Biochemist: The target is an SH3 domain-containing protein from Streptomyces: MKFKSLGTAATAIAVFATALTGTVATAGTAAAASKPDCSSALVNVKPKATVNLRSSPKSSSTALGTWGKGQKGGVCFGDGKPATGGSYTACGKTSNKWYFGGPNSTSKEGWVPATCLPI

The starting binder is an antibody Fv, numbered sequentially along each chain: VH: EVQLVESGGGLVQPGGSLRLSCAASGFTFSLARMNWVRQAPGKGLEWVGEINNELNSYTTHYAESVKGRFTISRDDSKNSLYLQMNSLKTEDTAVYYCARPGHQDLGDQLVVKKSAPWGQGTTVTVSS VL: DIVMTQTPLSLSVTPGQPASISCKSSQSVLHRFGFTFLNWVLQKPGQSPQRLIYEVSNRQSGVPDRFSGSGSGTDFTLKISRVEAEDVGVYYCMQDLSPYTFGQGTKLEIK

Here is the predicted structure of the unmutated complex.
């Protein structure tokens, strides 16, 4: 697996490839609780706040890494709808909606609160 | 499964008309920009034209070689793309493919698609 | 229109040997968000075109890792580290901005 040293598009494409292959342990673990729809990806996403990359779409799940405020990245976008998971309060809102993705600068991916993304 | 299936090809005389259809499934057709591409026997791929989605006012663009003779339309309720071909010439003889790009530009957002599907093609033969 | 110039137009390769195809665009295919709309499409004999590589270097699902894409700016390359019989066909570089444009194609044959 190539690390993403290029711009935002390369990271978003890598999120695609990682989720599609099913060889990434995190993708397999996420499929047990919730499966991301990576038939499309939204690129050039910058979180409003630093968020944990969660192993499943709930706040109590393992934090696999972080995605920093303003760091470019991408999320699996499917038909444009976020996944439904556990309830949380983040970035000033209470919601149960999640996206799967991560920053361009690392190969780390996970579930993040939808309310913290400018989508 | 993402699929595109063309139909309506056949044998037609020069000056004649033919209407091709492309049935789409497995993705949100109404949001997609759609394309027609053709391939003459033994030749490379040639873009024919495109039609955008409703948000972009169904704007169309055509290759110079077909402008004024071909019209692209769509019916989003039927997940269908169409190519009306008029004043056909022998050089229009080709396999015609419908295709969707691997991305969607939303202005302030860019969506990248897992696939960029092509149909299996439908053959148009223009001959006396 | 963005012109795609592809070289060579024909390759005859001994099985197990490498192959390399060059593509040059007349202008940048870089999107303002850093996505480069350069693709490689393979048309196997008797089949429709299928995307092989997207955004310069990303393999479609099911594409063997002996295929690799590279490049930047206006110069791009597709490499096959070891050609196999199943690799025969015509390889097109293309960009899928509006309008689509294609290189002339490179016919790959087994020598």

Where do they meet?

Structural biologist: Mainly along the target's Ser40–Val45 strand. In CDR-H3, heavy-chain Leu110, Val112 and Lys114 form backbone hydrogen bonds with target Val43, Ala41 and Ser39, respectively. The light chain touches target Asn44 and Ile13. All structures and binding changes here are computed, not measured in the lab.

Biochemist: Would heavy-chain Q109V strengthen the grip?

Structural biologist: No, it weakens the predicted grip. In CDR-H3, glutamine rests against target Leu42. Valine keeps that contact and adds target Val45 as the pose shifts, so the contacts alone don't explain the loss.

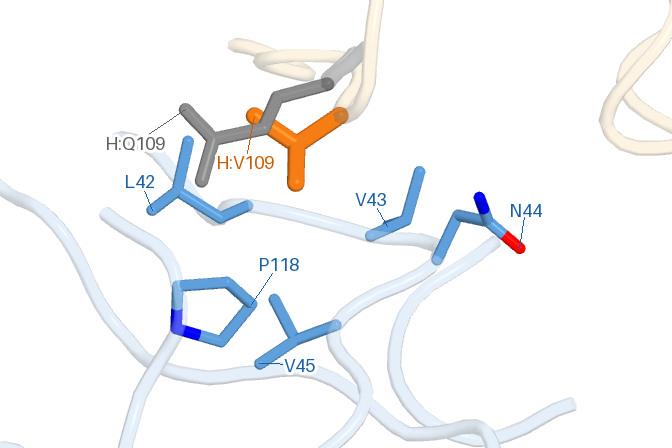
Heavy-chain Q109V near target Leu42 and Val45, with the old side chain gray, the new one orange and target residues blue. Each close-up shows one of several predicted models, with close polar atoms joined by dashes; the text counts only contacts that most of the models share.

Biochemist: Would heavy-chain L110K make binding worse or better?

Structural biologist: Far worse, by prediction. Leucine lies against target Val43 while their backbones pair. The lysine variant cannot be placed reliably; a charge probably suits this hydrophobic spot poorly.

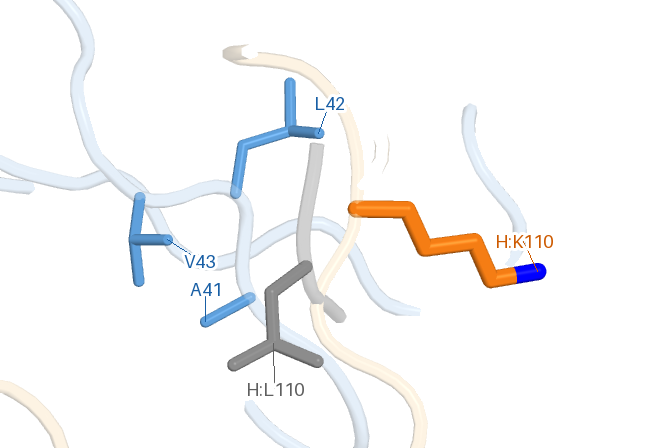
Heavy-chain L110K beside target Ala41, Leu42 and Val43.

Biochemist: Compared with the start, does light-chain G34F improve binding?

Structural biologist: No, predicted binding declines sharply. This CDR-L1 glycine grazes target Ala9, whereas phenylalanine meets target Gly74, Val75, Gly101 and Gly102 in a different pose. The original arrangement may lack room for a ring.

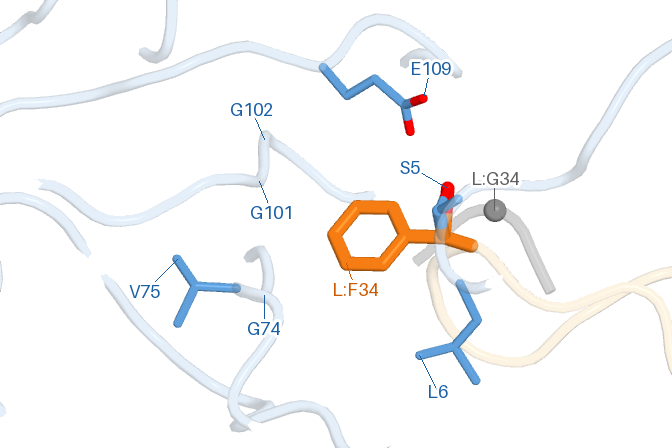
Light-chain G34F with target Gly74, Val75, Gly101 and Gly102.

Biochemist: Is combining light-chain G34K, F35L and Y54N predicted to be an improvement?

Structural biologist: No, a large step backward. Light-chain Lys34 only brushes target Leu6, while Leu35 gains packing against target Thr8 and Val43. Framework position 54 loses its contact with target Ile13. That loss or replacing the glycine could be responsible, but the effects aren't separable.

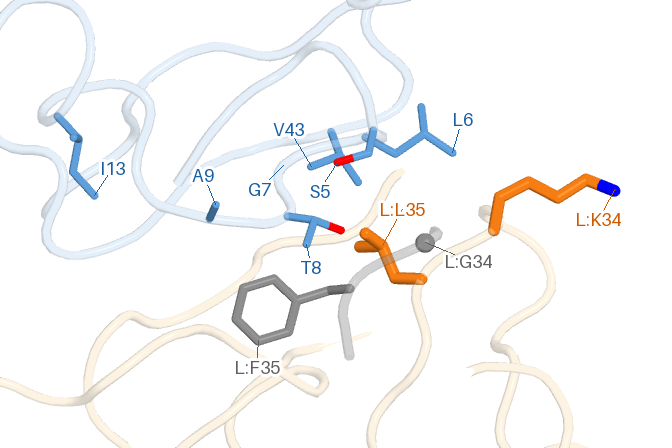
Light-chain F35L and G34K near target Leu6, Thr8 and Val43.

Biochemist: Is binding lower or higher after light-chain F33P?

Structural biologist: Much lower, as modelled. The CDR-L1 phenylalanine sits against target Asn44, and with proline no dependable pose emerges. Proline's constrained backbone may distort the loop.

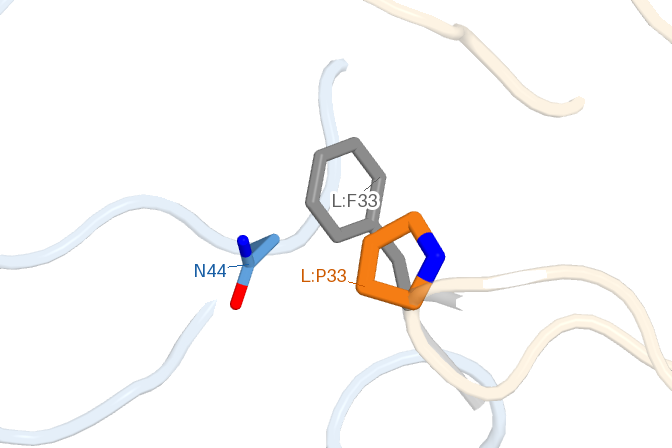
Light-chain F33P beside target Asn44.

Biochemist: Does heavy-chain K113L represent an improvement?

Structural biologist: No, a large predicted regression. This CDR-H3 lysine skims target Phe16, Ser39 and Ser40; leucine skims just the serines in a shifted pose. Such faint contacts don't account for the drop.

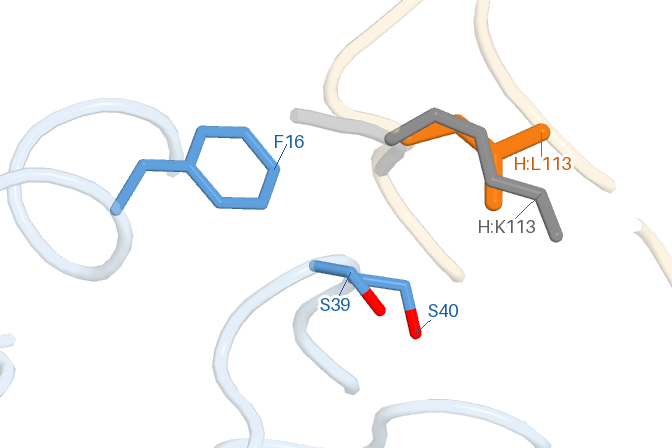
Heavy-chain K113L near target Phe16, Ser39 and Ser40.

Biochemist: Would light-chain N58D tighten the grip?

Structural biologist: No, predicted binding stays roughly where it was. This CDR-L2 position trades packing against target Ile13 for a glancing contact with target Lys4, suggesting it contributes little. The start remains the working design.

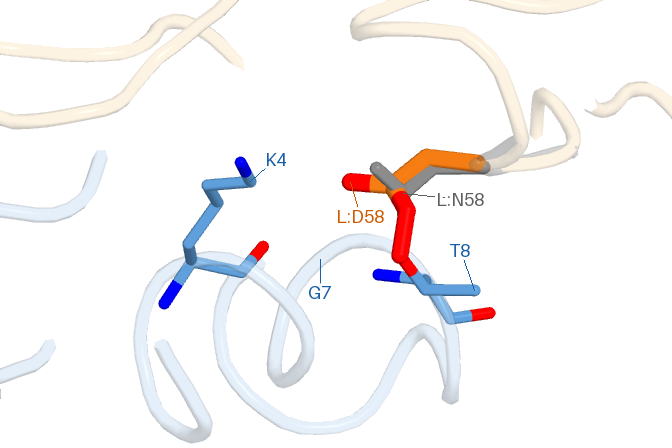
Light-chain N58D near target Lys4, Gly7 and Thr8.

Biochemist: Would heavy-chain Q109M make the binder worse or better?

Structural biologist: Better, by prediction, and it becomes the working design. Methionine keeps target Leu42 and also reaches Val45, Pro118 and Ile119. Its long, flexible, nonpolar side chain probably fills this patch as short valine cannot. The pose shifts, adding hydrogen bonds from heavy-chain Thr28 to the backbone of target Asp79, and from the heavy-chain Asp108 backbone to target Asn44.

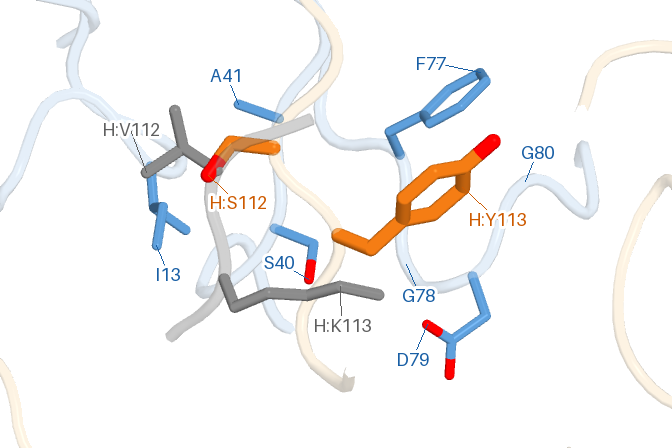
Heavy-chain V112S and K113Y near target Ile13, Phe77 and Asp79.

Biochemist: Taking the starting design as the comparison, before Q109M is added, do heavy-chain V112S and K113Y with light-chain E55I improve binding?

Structural biologist: No, predicted binding declines steeply. Heavy-chain Ser112 keeps the backbone bond to target Ala41 but exchanges target Phe16 and Val43 for Ile13. Heavy-chain Tyr113 reaches target Phe77 and Asp79, and light-chain Ile55 in CDR-L2 grazes target Ala10. Losing valine's hydrophobic packing may matter, though no substitution is isolated. Only Q109M is carried forward.

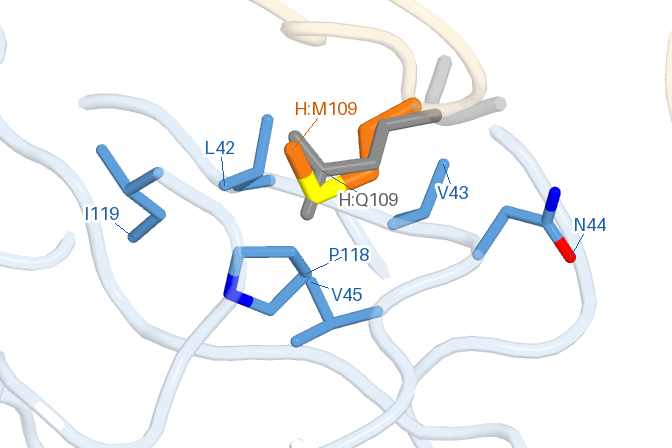
Heavy-chain Q109M among target Leu42, Val45, Pro118 and Ile119.

Biochemist: Are heavy-chain T28R, M109F and K114W together predicted to improve on the working design?

Structural biologist: No, a step backward. In CDR-H1, heavy-chain Arg28 bonds to the backbones of target Asp79 and Gly80. Heavy-chain Phe109 gains target Asn44 but loses Ile119, and position 114 moves from target Ser39 to Ser40. The rigid rings may fit less well than the flexible chains they replace.

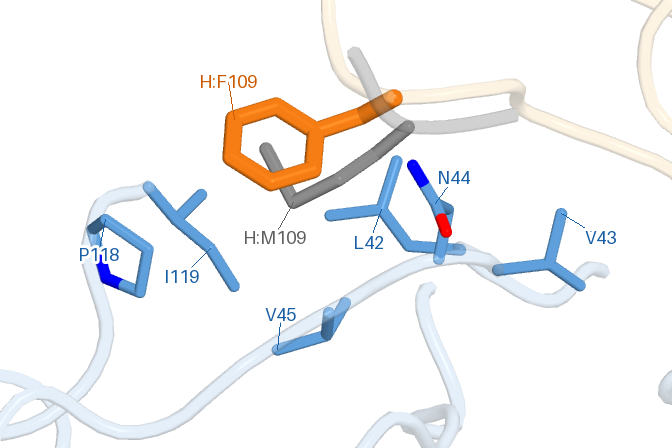
Heavy-chain M109F near target Leu42, Asn44, Val45 and Pro118.

Biochemist: Is binding lower or higher after light-chain F33L?

Structural biologist: Higher, as modelled, so it joins the working design. With heavy-chain Met109 present, the phenylalanine only brushes target Asn44. Leucine settles against it as the pose shifts, perhaps because a smaller side chain fits closer.

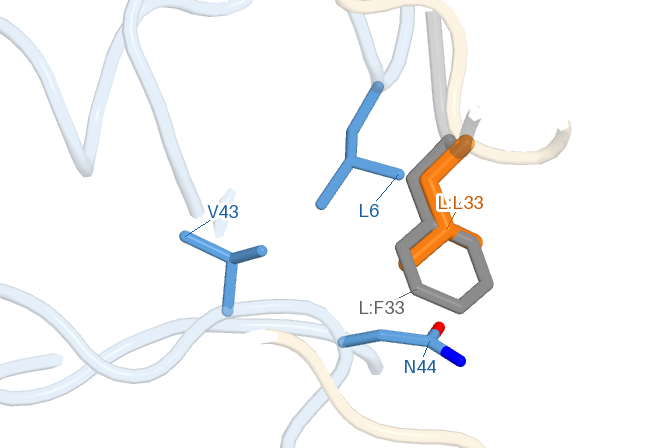
Light-chain F33L beside target Val43 and Asn44.

Biochemist: Do heavy-chain T28R and L110F with light-chain G34T represent an improvement?

Structural biologist: No, a large predicted regression. Heavy-chain Arg28 adds packing against target Asp79, but Phe110 keeps only its backbone bond to target Val43. Light-chain Thr34 grazes target Ala9 and Asn44, while light-chain Leu33 loses its packing. The earlier single substitutions make positions 110 and 34 the likelier causes.

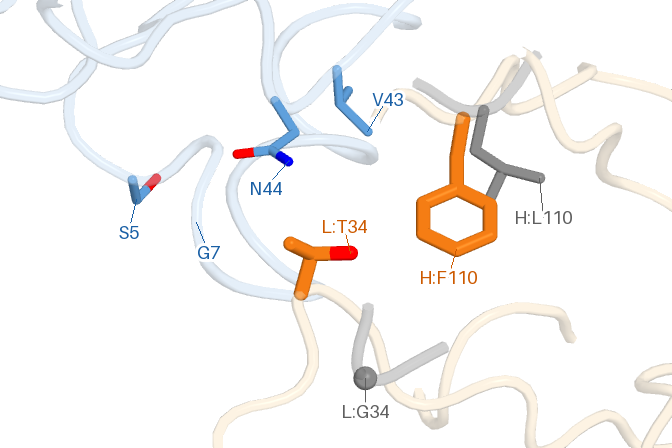
Heavy-chain L110F and light-chain G34T near target Val43 and Asn44.

Biochemist: Would heavy-chain A32Y, V111I and K113S strengthen the grip?

Structural biologist: Yes, predicted binding strengthens, and all three enter the working design. Heavy-chain Ile111 lies against target Phe77, as valine did. Position 113 goes from packing against target Ser40 to skimming it, and position 32 in CDR-H1 has no steady contact either way. Elsewhere, heavy-chain Leu31 gains target Phe77, and heavy-chain Thr28 pairs backbones with target Asp79. CDR-H1 may be better seated, but no single substitution can take the credit.

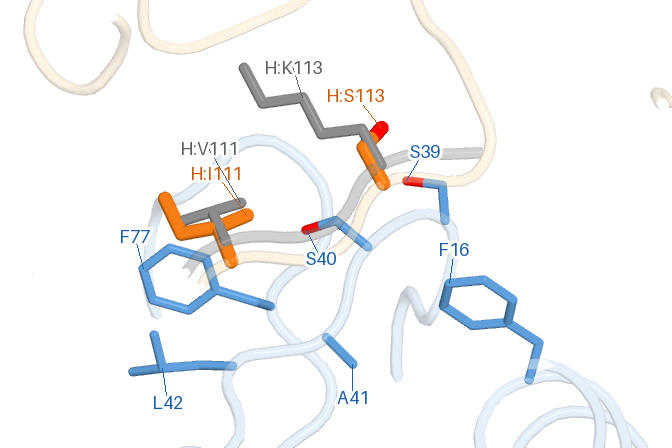
Heavy-chain V111I and K113S near target Ser39, Ser40 and Phe77.

Biochemist: Would heavy-chain D108L and M109I with light-chain L33D be worse or better?

Structural biologist: Far worse, by prediction. In CDR-H3, heavy-chain Leu108 loses the backbone bond to target Asn44, and Ile109 no longer reaches target Pro118 or Ile119. Light-chain Asp33 adds a hydrogen bond to target Asn44, apparently too little to compensate.

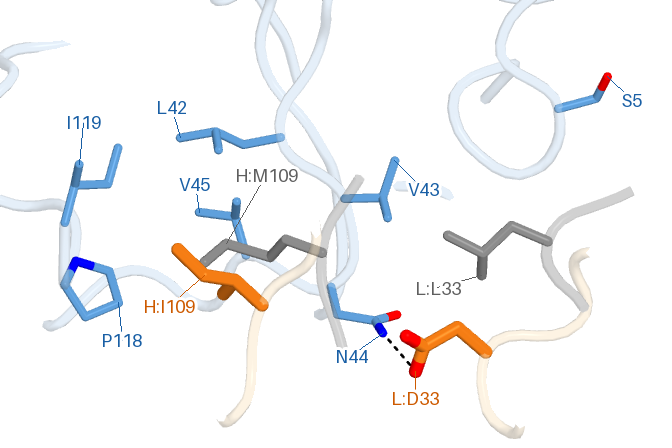
Heavy-chain M109I and light-chain L33D near target Asn44, Val45, Pro118 and Ile119.

Biochemist: Against the working design, do heavy-chain L31D and S113H with light-chain L33H improve binding?

Structural biologist: No, predicted binding declines. Heavy-chain His113 rests against target Ser40, and light-chain His33 adds a hydrogen bond to target Asn44. However, heavy-chain Asp31 loses target Phe77, and heavy-chain Thr28 loses its backbone pairing. A carboxylate is plausibly a poor partner for that aromatic ring, though this variant doesn't isolate it.

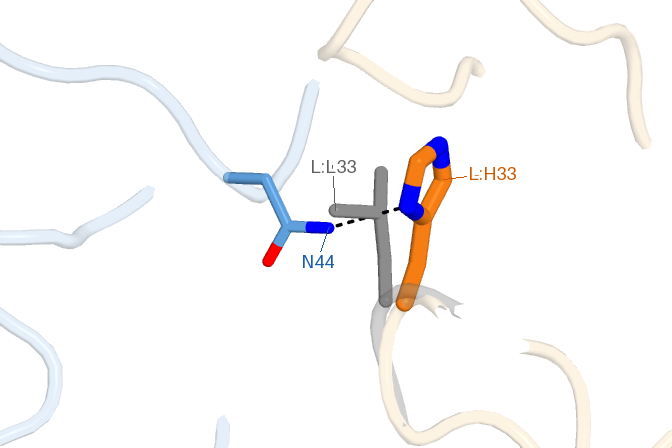
Light-chain L33H beside target Asn44.

Biochemist: Which design is best overall?

Structural biologist: The one with heavy-chain A32Y, Q109M, V111I and K113S plus light-chain F33L. Its interface is confidently modelled, and it is predicted to bind far better than the start: VH: EVQLVESGGGLVQPGGSLRLSCAASGFTFSLYRMNWVRQAPGKGLEWVGEINNELNSYTTHYAESVKGRFTISRDDSKNSLYLQMNSLKTEDTAVYYCARPGHQDLGDMLIVSKSAPWGQGTTVTVSS VL: DIVMTQTPLSLSVTPGQPASISCKSSQSVLHRLGFTFLNWVLQKPGQSPQRLIYEVSNRQSGVPDRFSGSGSGTDFTLKISRVEAEDVGVYYCMQDLSPYTFGQGTKLEIK

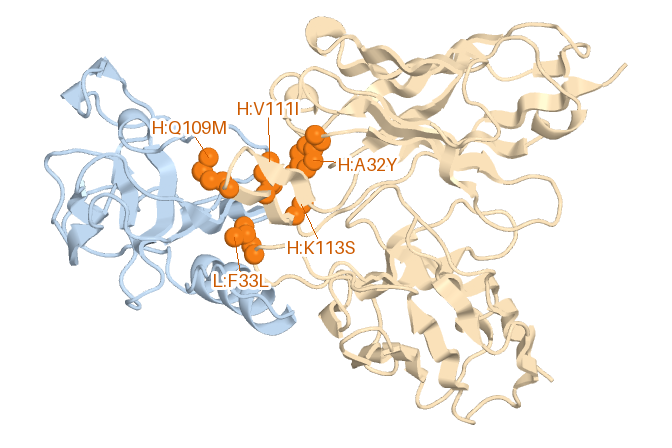
The final complex, with the target pale blue, the binder pale orange and side chains that differ from the start as orange spheres.

Biochemist: What does this target want from a binder?

Structural biologist: The predictions favor backbone pairing from heavy-chain positions 110, 112 and 114 to target Val43, Ala41 and Ser39, surrounded by well-sized nonpolar side chains. On the heavy chain, that means leucine at 110, flexible methionine at 109 reaching target Pro118 and Ile119, and aliphatic residues at 31 and 111 against target Phe77. Heavy-chain Thr28 and Asp108 supply hydrogen bonds, and light-chain Leu33 covers target Asn44.

They disfavor lysine at heavy-chain 110, valine at 109 and leucine at 113, along with proline at light-chain 33 and bulk in place of light-chain Gly34. Extra contacts alone are no guarantee of better predicted binding.